# Changes to an antibody Fv against an ABC transporter domain protein

The target was the ABC transporter C-terminal domain-containing protein from Acidithiobacillus.

Target sequence: MSYKETQELATLPVQIEALEKEQGEIAATLALPETYQNPERLREMQARADTVSTSLTKAYGRWESLEEKAAALAADS

Starting Fv, with heavy (HC) and light (LC) chains each numbered sequentially: VH: QVQLVQSGAEVKKPGASVKVSCKASGYTFKTSHMHWVRQAPGQGLEWIGEFKPLLGTPNYNEKFKSKATMTVDTSTNTAYMELSSLRSEDTAVYYCASDERLLSGRALDYWGQGTLVTVSS VL: DIQMTQSPSSLSASVGDRVTITCSASSSVIYLYWYQQKPGKAPKLLIYDTSKLQSGVPSRFSGSGSGTDYTFTISSLQPEDIATYYCQQNFALPWTFGQGTKVEIK

Computed backbone of the complex, before any changes:
């Protein structure tokens, strides 16, 4: 693996953890009855939830790809 | 090919503990999360929690936080769930399940065969 | 906890019928998941991210919806589709399943 890929692999778990924490915060907000009394806030939270879900999908996919590459290179050495 | 192979059925008395194992093969254990789901006889599915091997931490359903303890052994790719202070209402089939190695969206697409735990006096 | 309510709880249909199951969440979720469980077997993932078919799943299965209201459809029921179907959300902890819908052949 390249130096850049090795650094990316090291940071992805931290990035994923941060995104999962944000998803939990959004879920908590969407569970509050007062959120549904404010249409602008509801729309904002749903949009952020969609963005976080998309970012998690990309981050997990990239993480799995880099871990597979690292495992393949270790088996060859 | 992904496989999750669970330990065999257990019969326990109230107050005892049981430890169910789930041995994984055919995928990258480190980047997948291991989940535990139970199903009481004739009932639906109930999520117990997940373990994130890379972080070494579980997330429990609060309902089960004092009942279940989830651990992993990454050297053997084996997940464990211990149930303590068993009661008759803990009688259920317990499944381990993991997400697909390359799947985004974190679905439960690989399941063990289930372990029946029967608690009777 | 987000409550997931499926409708109907059970249904009986003929081979070739279109079958529809709904799943309602007590608060907004972003994606929904559908599982099939045959008697004596572990659940099997059919639909992920609301509408995407898992590998090897026949195209007669489909999913749709958004927000709190989701639908699962079998376009032409087959004898091997006798099972209980569960919806599931993974947006909020704890992850929760619907109560299940038992599908039988007349």

All structures and all changes in binding described here came from prediction, not from measurement.

## HC R101I, L103Y and S104D

The mutant combining HC R101I, L103Y and S104D was predicted to bind worse than the starting Fv. These changes removed a positive charge from CDR-H3 and added an aromatic ring and a negative charge. Neither Fv could be placed reliably on the target, so contacts offered no explanation. The starting Fv remained the working design.

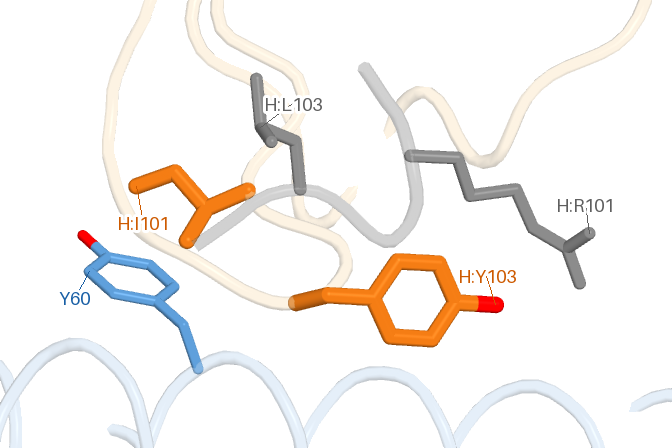
HC R101I and L103Y near target Tyr60, with the old binder overlaid on the new pose, old side chains in gray, new ones in orange and target residues in blue. Throughout, dashed lines are the polar contacts of just the one model drawn; the text goes by what most predictions agree on, which may be fewer bonds.

## HC R106F and LC F91L

Together, HC R106F and LC F91L improved predicted binding, and this mutant became the working design. The Fv now took up a defined position, with HC Phe106 of CDR-H3 against target Leu56 and LC Leu91 of CDR-L3 against target Ala27 and Leu30. Both new side chains were nonpolar and met nonpolar partners, a plausible source of the gain, although their contributions could not be separated.

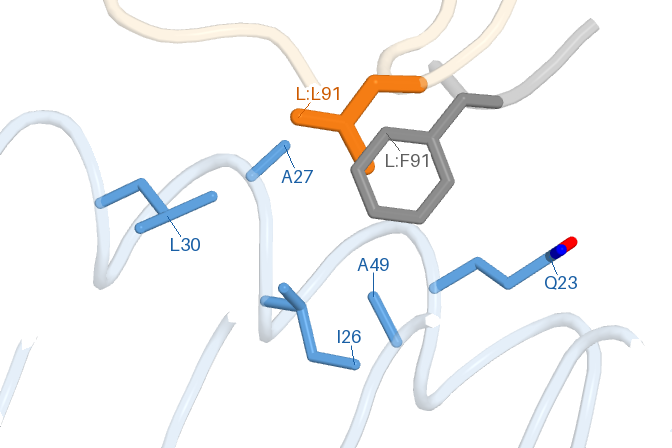
LC F91L among target Gln23, Ile26, Ala27, Leu30 and Ala49.

## HC L55Y and R101Y

Predicted binding was greatly reduced by HC L55Y with R101Y, and both were discarded. In the working design, HC Leu55 of CDR-H2 lay against target Pro13 and Glu17, while HC Arg101 formed a salt bridge with target Glu20 and rested on Tyr60. The mutant had no dependable binding position. Tyrosine cannot replace arginine's charge, and its ring may also have fitted poorly at position 55.

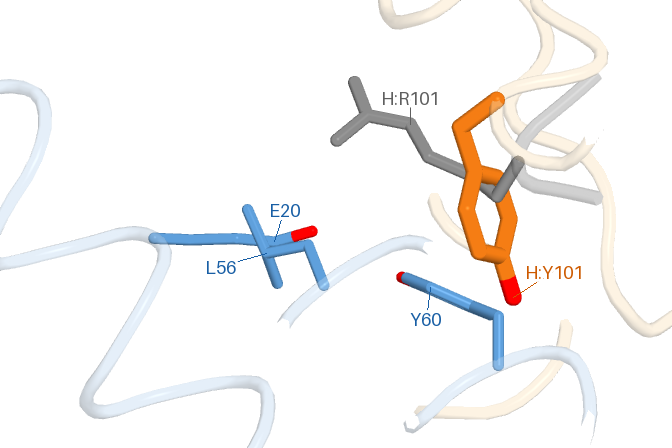
HC R101Y overlaid on the earlier pose, near target Glu20, Leu56 and Tyr60.

## HC K30V, R101V and L102Y

The mutant carrying HC K30V, R101V and L102Y was a far poorer predicted binder and was set aside. HC Lys30 of CDR-H1 had lain against target Trp63, and HC Leu102 against target Tyr60 and Glu64. With all three changes, the model found no convincing complex. Loss of the salt bridge from HC Arg101 was again a possible cause, but the shorter residue at 30 or the bulkier one at 102 could have contributed.

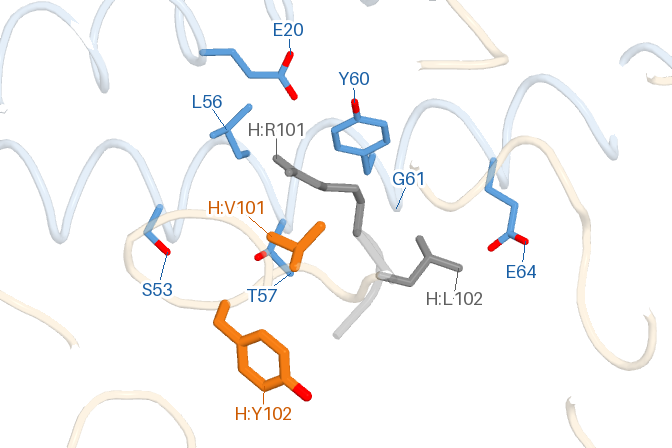
HC R101V and L102Y overlaid on the earlier pose, near target Glu20, Leu56, Tyr60 and Glu64.

## HC H33Y and LC A92L

HC H33Y with LC A92L made the Fv much less likely to bind, by the model, and neither was kept. HC His33 of CDR-H1 had hydrogen-bonded to target Glu20 and Tyr60, whereas LC Ala92 of CDR-L3 only grazed target Ala27. The mutant's placement was uncertain. Both replacements were larger, and tyrosine would hold its polar group farther out than histidine, so crowding or misaligned hydrogen bonds may have been responsible.

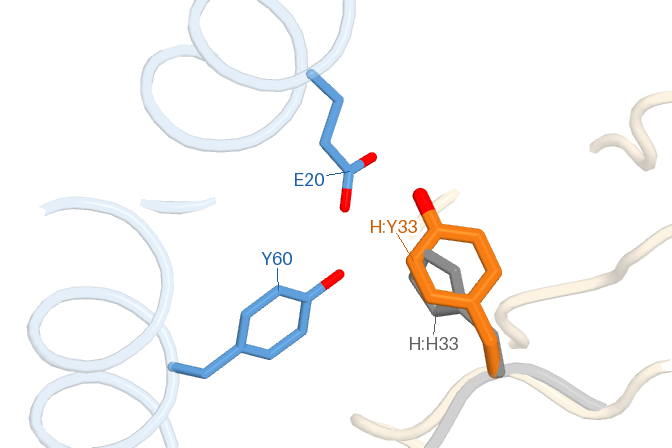
HC H33Y overlaid on the earlier pose, beside target Glu20 and Tyr60.

## HC K52Y

On its own, HC K52Y sharply reduced predicted binding. HC Lys52 of CDR-H2 had formed a salt bridge with target Glu20, and with tyrosine there the complex was no longer well defined. Because nothing else changed, the loss could be assigned to this position. It suggested that Glu20 needed a flexible, positively charged partner here, even with HC Arg101 still present. Lysine was retained.

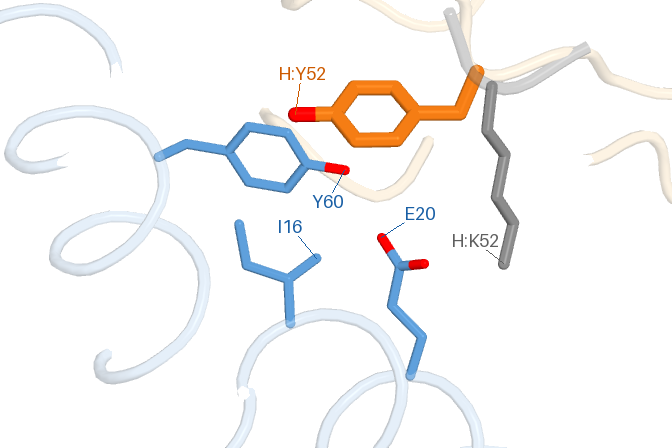
HC K52Y overlaid on the earlier pose, near target Ile16, Glu20 and Tyr60.

## HC T31S, T57K and L102I

The combination of HC T31S, T57K and L102I was predicted to bind better and became the working design. In CDR-H1, HC Ser31 kept threonine's contacts with target Trp63 and Glu64 and added a hydrogen bond to Glu64. In CDR-H2, HC Lys57 formed a salt bridge with target Glu17, where threonine had made no lasting contact. HC Ile102 stayed on target Tyr60 but touched Gly61 in place of Glu64. The new polar interactions suited this acidic surface, though no single change could be credited.

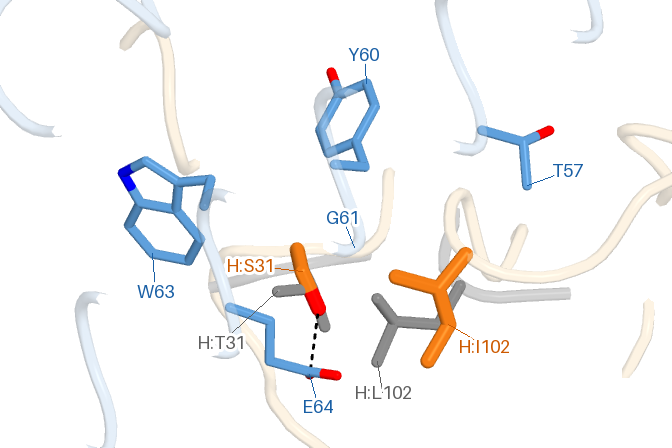
HC L102I and T31S near target Thr57, Tyr60, Gly61, Trp63 and Glu64.

## HC P53I

HC P53I improved predicted binding and was carried forward. Neither proline nor isoleucine at this CDR-H2 position touched the target consistently. Elsewhere, HC Phe106 gained contact with target Ser53, and HC Leu54 lost contact with target Ile16. Removing proline's backbone constraint may have let the loop settle differently, but the contacts did not clearly account for the gain.

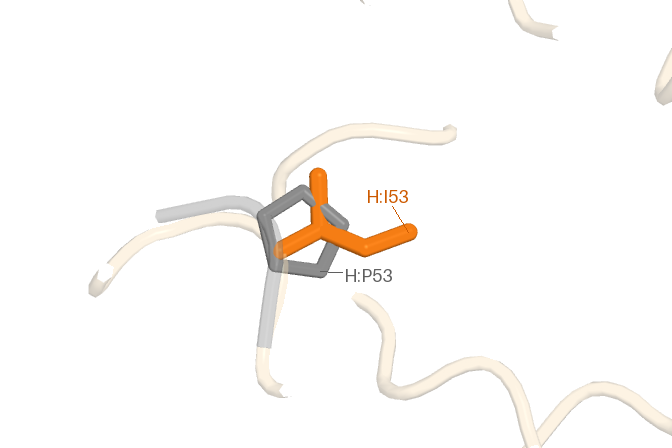
HC P53I, with no target residue close enough to be drawn.

## LC V29I

Predicted binding was essentially unchanged by LC V29I. This change added one methylene group to a CDR-L1 side chain that had no persistent contact with the target before or afterward. So small a difference away from the contact surface was apparently tolerated without benefit, and the working design kept valine.

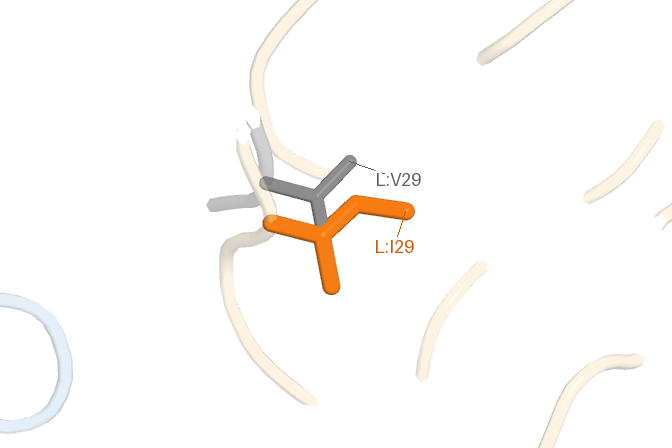
LC V29I, with no target residue near enough to be shown.

## HC L54D, LC Y31M and LC L91A

The mutant with HC L54D, LC Y31M and LC L91A was predicted to bind much worse and was dropped. HC Leu54 had nestled against target Pro13, Tyr60 and Trp63, LC Tyr31 of CDR-L1 had hydrogen-bonded to target Asp50, and LC Leu91 had covered target Ala27 and Leu30. No trustworthy arrangement remained. Each change was a plausible cause: aspartate brought charge to a hydrophobic patch, methionine lacked the hydroxyl, and alanine removed most of a nonpolar side chain.

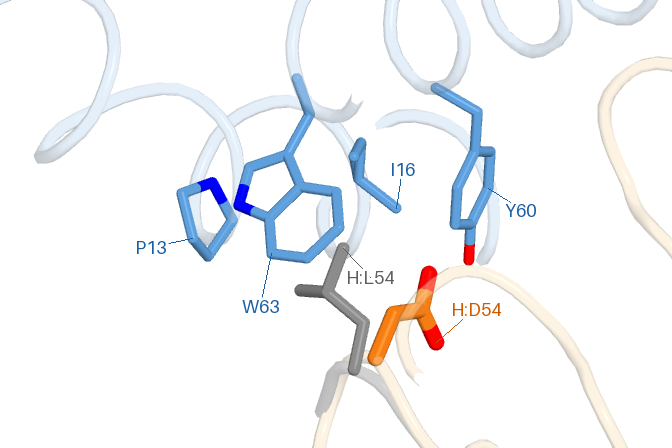
HC L54D overlaid on the earlier pose, among target Pro13, Ile16, Tyr60 and Trp63.

## HC S31N, HC F106Y and LC S28D

A much poorer predicted binder resulted from HC S31N, HC F106Y and LC S28D, so none was adopted. HC Ser31 had touched target Trp63 and hydrogen-bonded to Glu64, HC Phe106 had rested on target Ser53 and Leu56, and LC Ser28 of CDR-L1 had only brushed target Tyr36 and Leu42. The mutant could not be positioned with certainty. A larger residue at 31, an added hydroxyl at 106 or another negative charge facing an acidic target might each have been unfavorable.

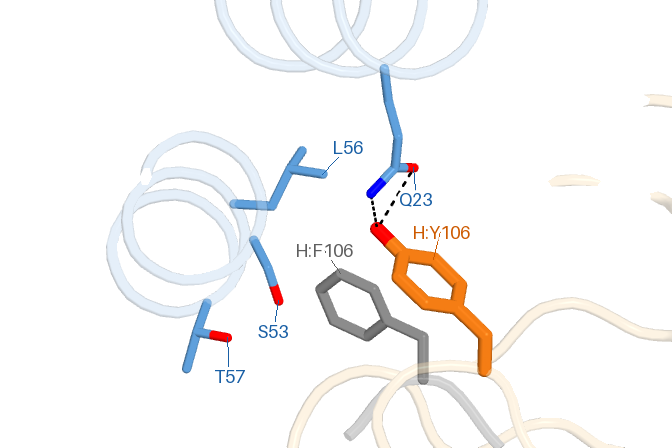
HC F106Y near target Gln23, Ser53, Leu56 and Thr57.

## HC I102W

HC I102W reduced predicted binding, and isoleucine was kept. In the working design, HC Ile102 by now contacted target Tyr60, Gly61 and Glu64. Tryptophan kept Tyr60 and Glu64 and even hydrogen-bonded to the latter, but it lost Gly61, while HC Leu54 lost target Pro13. The new hydrogen bond thus brought no net benefit, perhaps because the large ring fitted the helix surface less well than an aliphatic side chain.

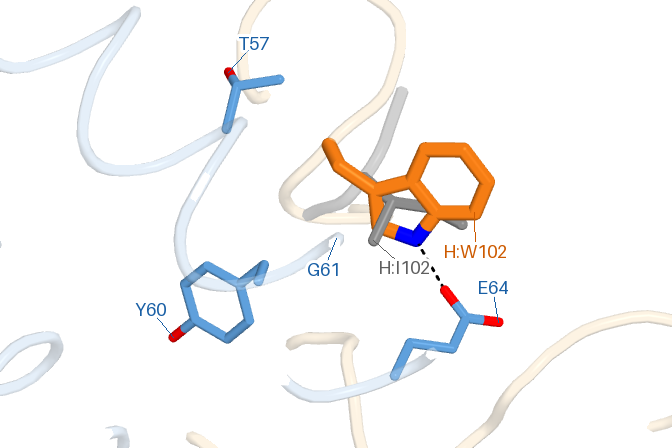
HC I102W beside target Thr57, Tyr60, Gly61 and Glu64.

## HC T28I

With HC T28I, predicted binding stayed about the same, and the change was not carried forward. HC Thr28 of CDR-H1 had both touched and hydrogen-bonded to target Glu64, whereas isoleucine only touched it. The hydrogen bond therefore seemed dispensable, or else its loss was offset by the extra nonpolar surface.

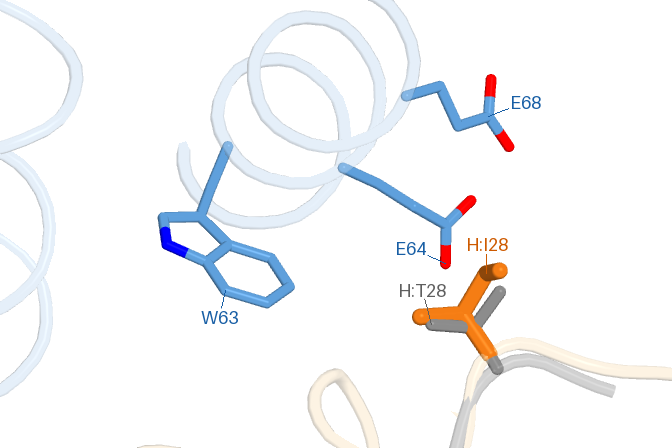
HC T28I near target Trp63, Glu64 and Glu68.

## HC K30R, HC R101Y and LC L91M

By the model, the mutant bearing HC K30R, HC R101Y and LC L91M was far less likely to bind, and the working design stood. The original residues had met target Trp63 (HC Lys30), Glu20 and Tyr60 (HC Arg101), and Ala27 and Leu30 (LC Leu91). The mutant's own contacts could not be established. K30R preserved charge and L91M preserved nonpolar character, making the lost salt bridge at 101 the likeliest cause, though not an isolated one.

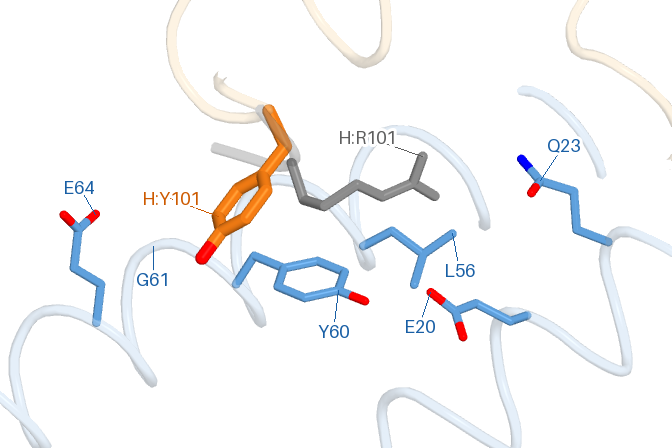
HC R101Y with target Glu20, Gln23, Leu56, Tyr60, Gly61 and Glu64.

## HC T28D and R101S

Pairing HC T28D with R101S greatly reduced predicted binding, and both were rejected. The model no longer settled on a reliable complex. Aspartate replaced a hydrogen-bond partner of target Glu64 with a like charge, while serine had neither arginine's charge for target Glu20 nor its length for lying along Tyr60. Both changes would be expected to make the electrostatics less favorable.

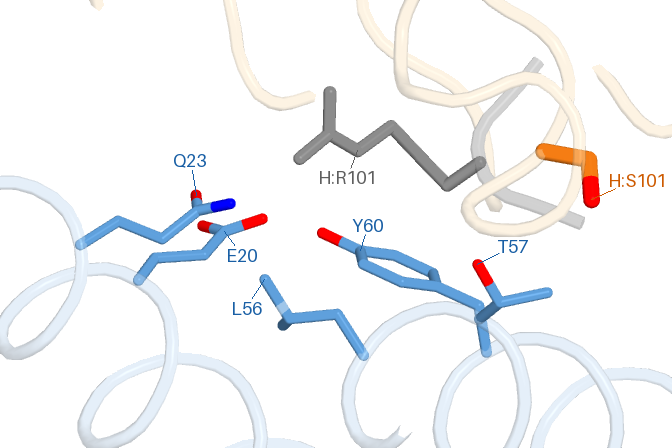
HC R101S overlaid on the earlier pose, near target Glu20, Gln23, Leu56, Thr57 and Tyr60.

## HC E100I

HC E100I gave a better predicted binder, which became the working design. This CDR-H3 position made no sustained target contact with either residue. Elsewhere, HC Ser31 gained packing against target Tyr60 and Glu64, and HC Leu54 lost target Pro13. The effect was presumably indirect: removing a negative charge may have eased repulsion from the acidic target, or isoleucine may have reshaped the loop.

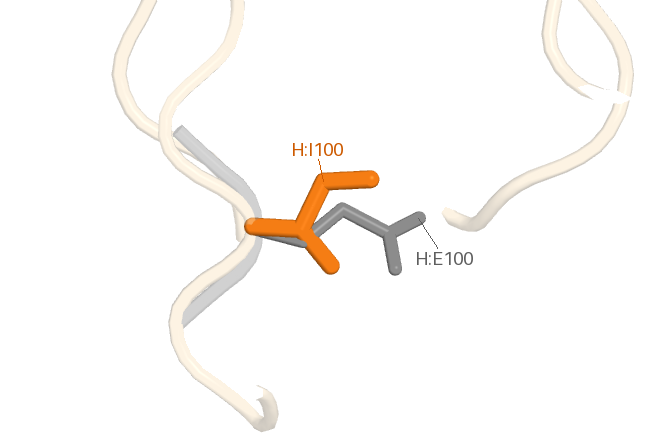
HC E100I, with no target residue within drawing range.

## HC F106I

The single change HC F106I was predicted to bind far worse, so phenylalanine stayed. Its ring had lain against target Ser53 and Leu56, whereas isoleucine lost those contacts and only skimmed target Gln23. Hydrophobicity alone was evidently insufficient, and the site appeared to need the reach and flat shape of the phenyl ring.

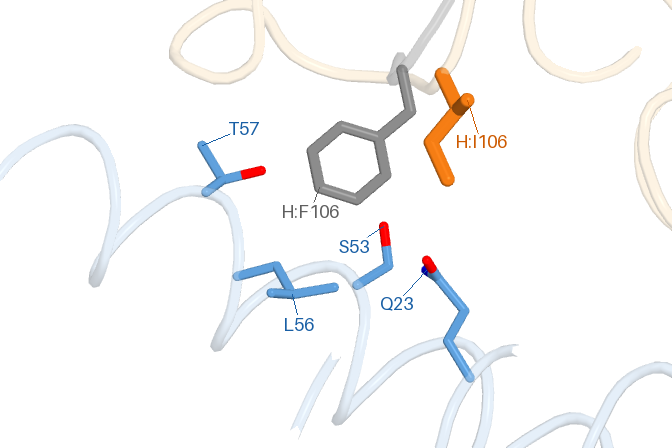
HC F106I near target Gln23, Ser53, Leu56 and Thr57.

## The final design

The best design overall carried HC T31S, P53I, T57K, E100I, L102I and R106F, together with LC F91L. It was predicted to bind far better than the starting Fv, and its modelled interface was well defined.

Final sequence: VH: QVQLVQSGAEVKKPGASVKVSCKASGYTFKSSHMHWVRQAPGQGLEWIGEFKILLGKPNYNEKFKSKATMTVDTSTNTAYMELSSLRSEDTAVYYCASDIRILSGFALDYWGQGTLVTVSS VL: DIQMTQSPSSLSASVGDRVTITCSASSSVIYLYWYQQKPGKAPKLLIYDTSKLQSGVPSRFSGSGSGTDYTFTISSLQPEDIATYYCQQNLALPWTFGQGTKVEIK

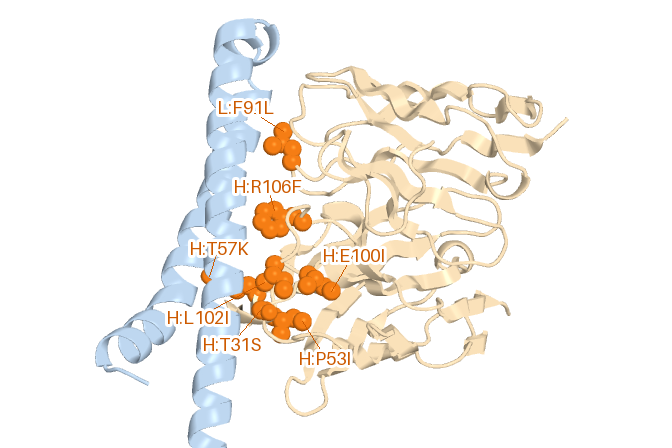
The whole final complex, with the target in pale blue, the binder in pale orange and side chains that differ from the start as orange spheres.

## What the predictions favored

The predictions favored positive and hydrogen-bonding side chains opposite the target's acidic helical surface. Target Glu20 was central, forming salt bridges with HC Lys52 and Arg101 and a hydrogen bond with HC His33. Replacing Lys52 alone was very damaging, and every mutant lacking Arg101 fared worse, although all carried other changes. HC Lys57 paired with target Glu17, the small hydroxyl residues HC Ser31 and Thr28 with Glu64, and LC Tyr31 with Asp50.

Around these polar contacts, the model preferred nonpolar side chains of particular shapes. Phenylalanine at HC 106, against target Ser53 and Leu56, had the most direct support. Aliphatic residues served elsewhere: HC Leu54 and Ile102 on target Tyr60, HC Leu55 on Pro13, LC Leu91 on Ala27 and Leu30, and LC Ile30 on Leu30, Gln46 and Ala49. HC Leu54, Ser31 and Lys30 covered target Trp63. Isoleucine was also favored at HC 53 and 100, outside the contact surface.

The predictions argued against removing the positive charges around target Glu20, placing tyrosine at HC 52 or tryptophan at HC 102, and exchanging the ring at HC 106 for isoleucine. Added aspartates also appeared unfavorable, though they were only tried alongside other changes.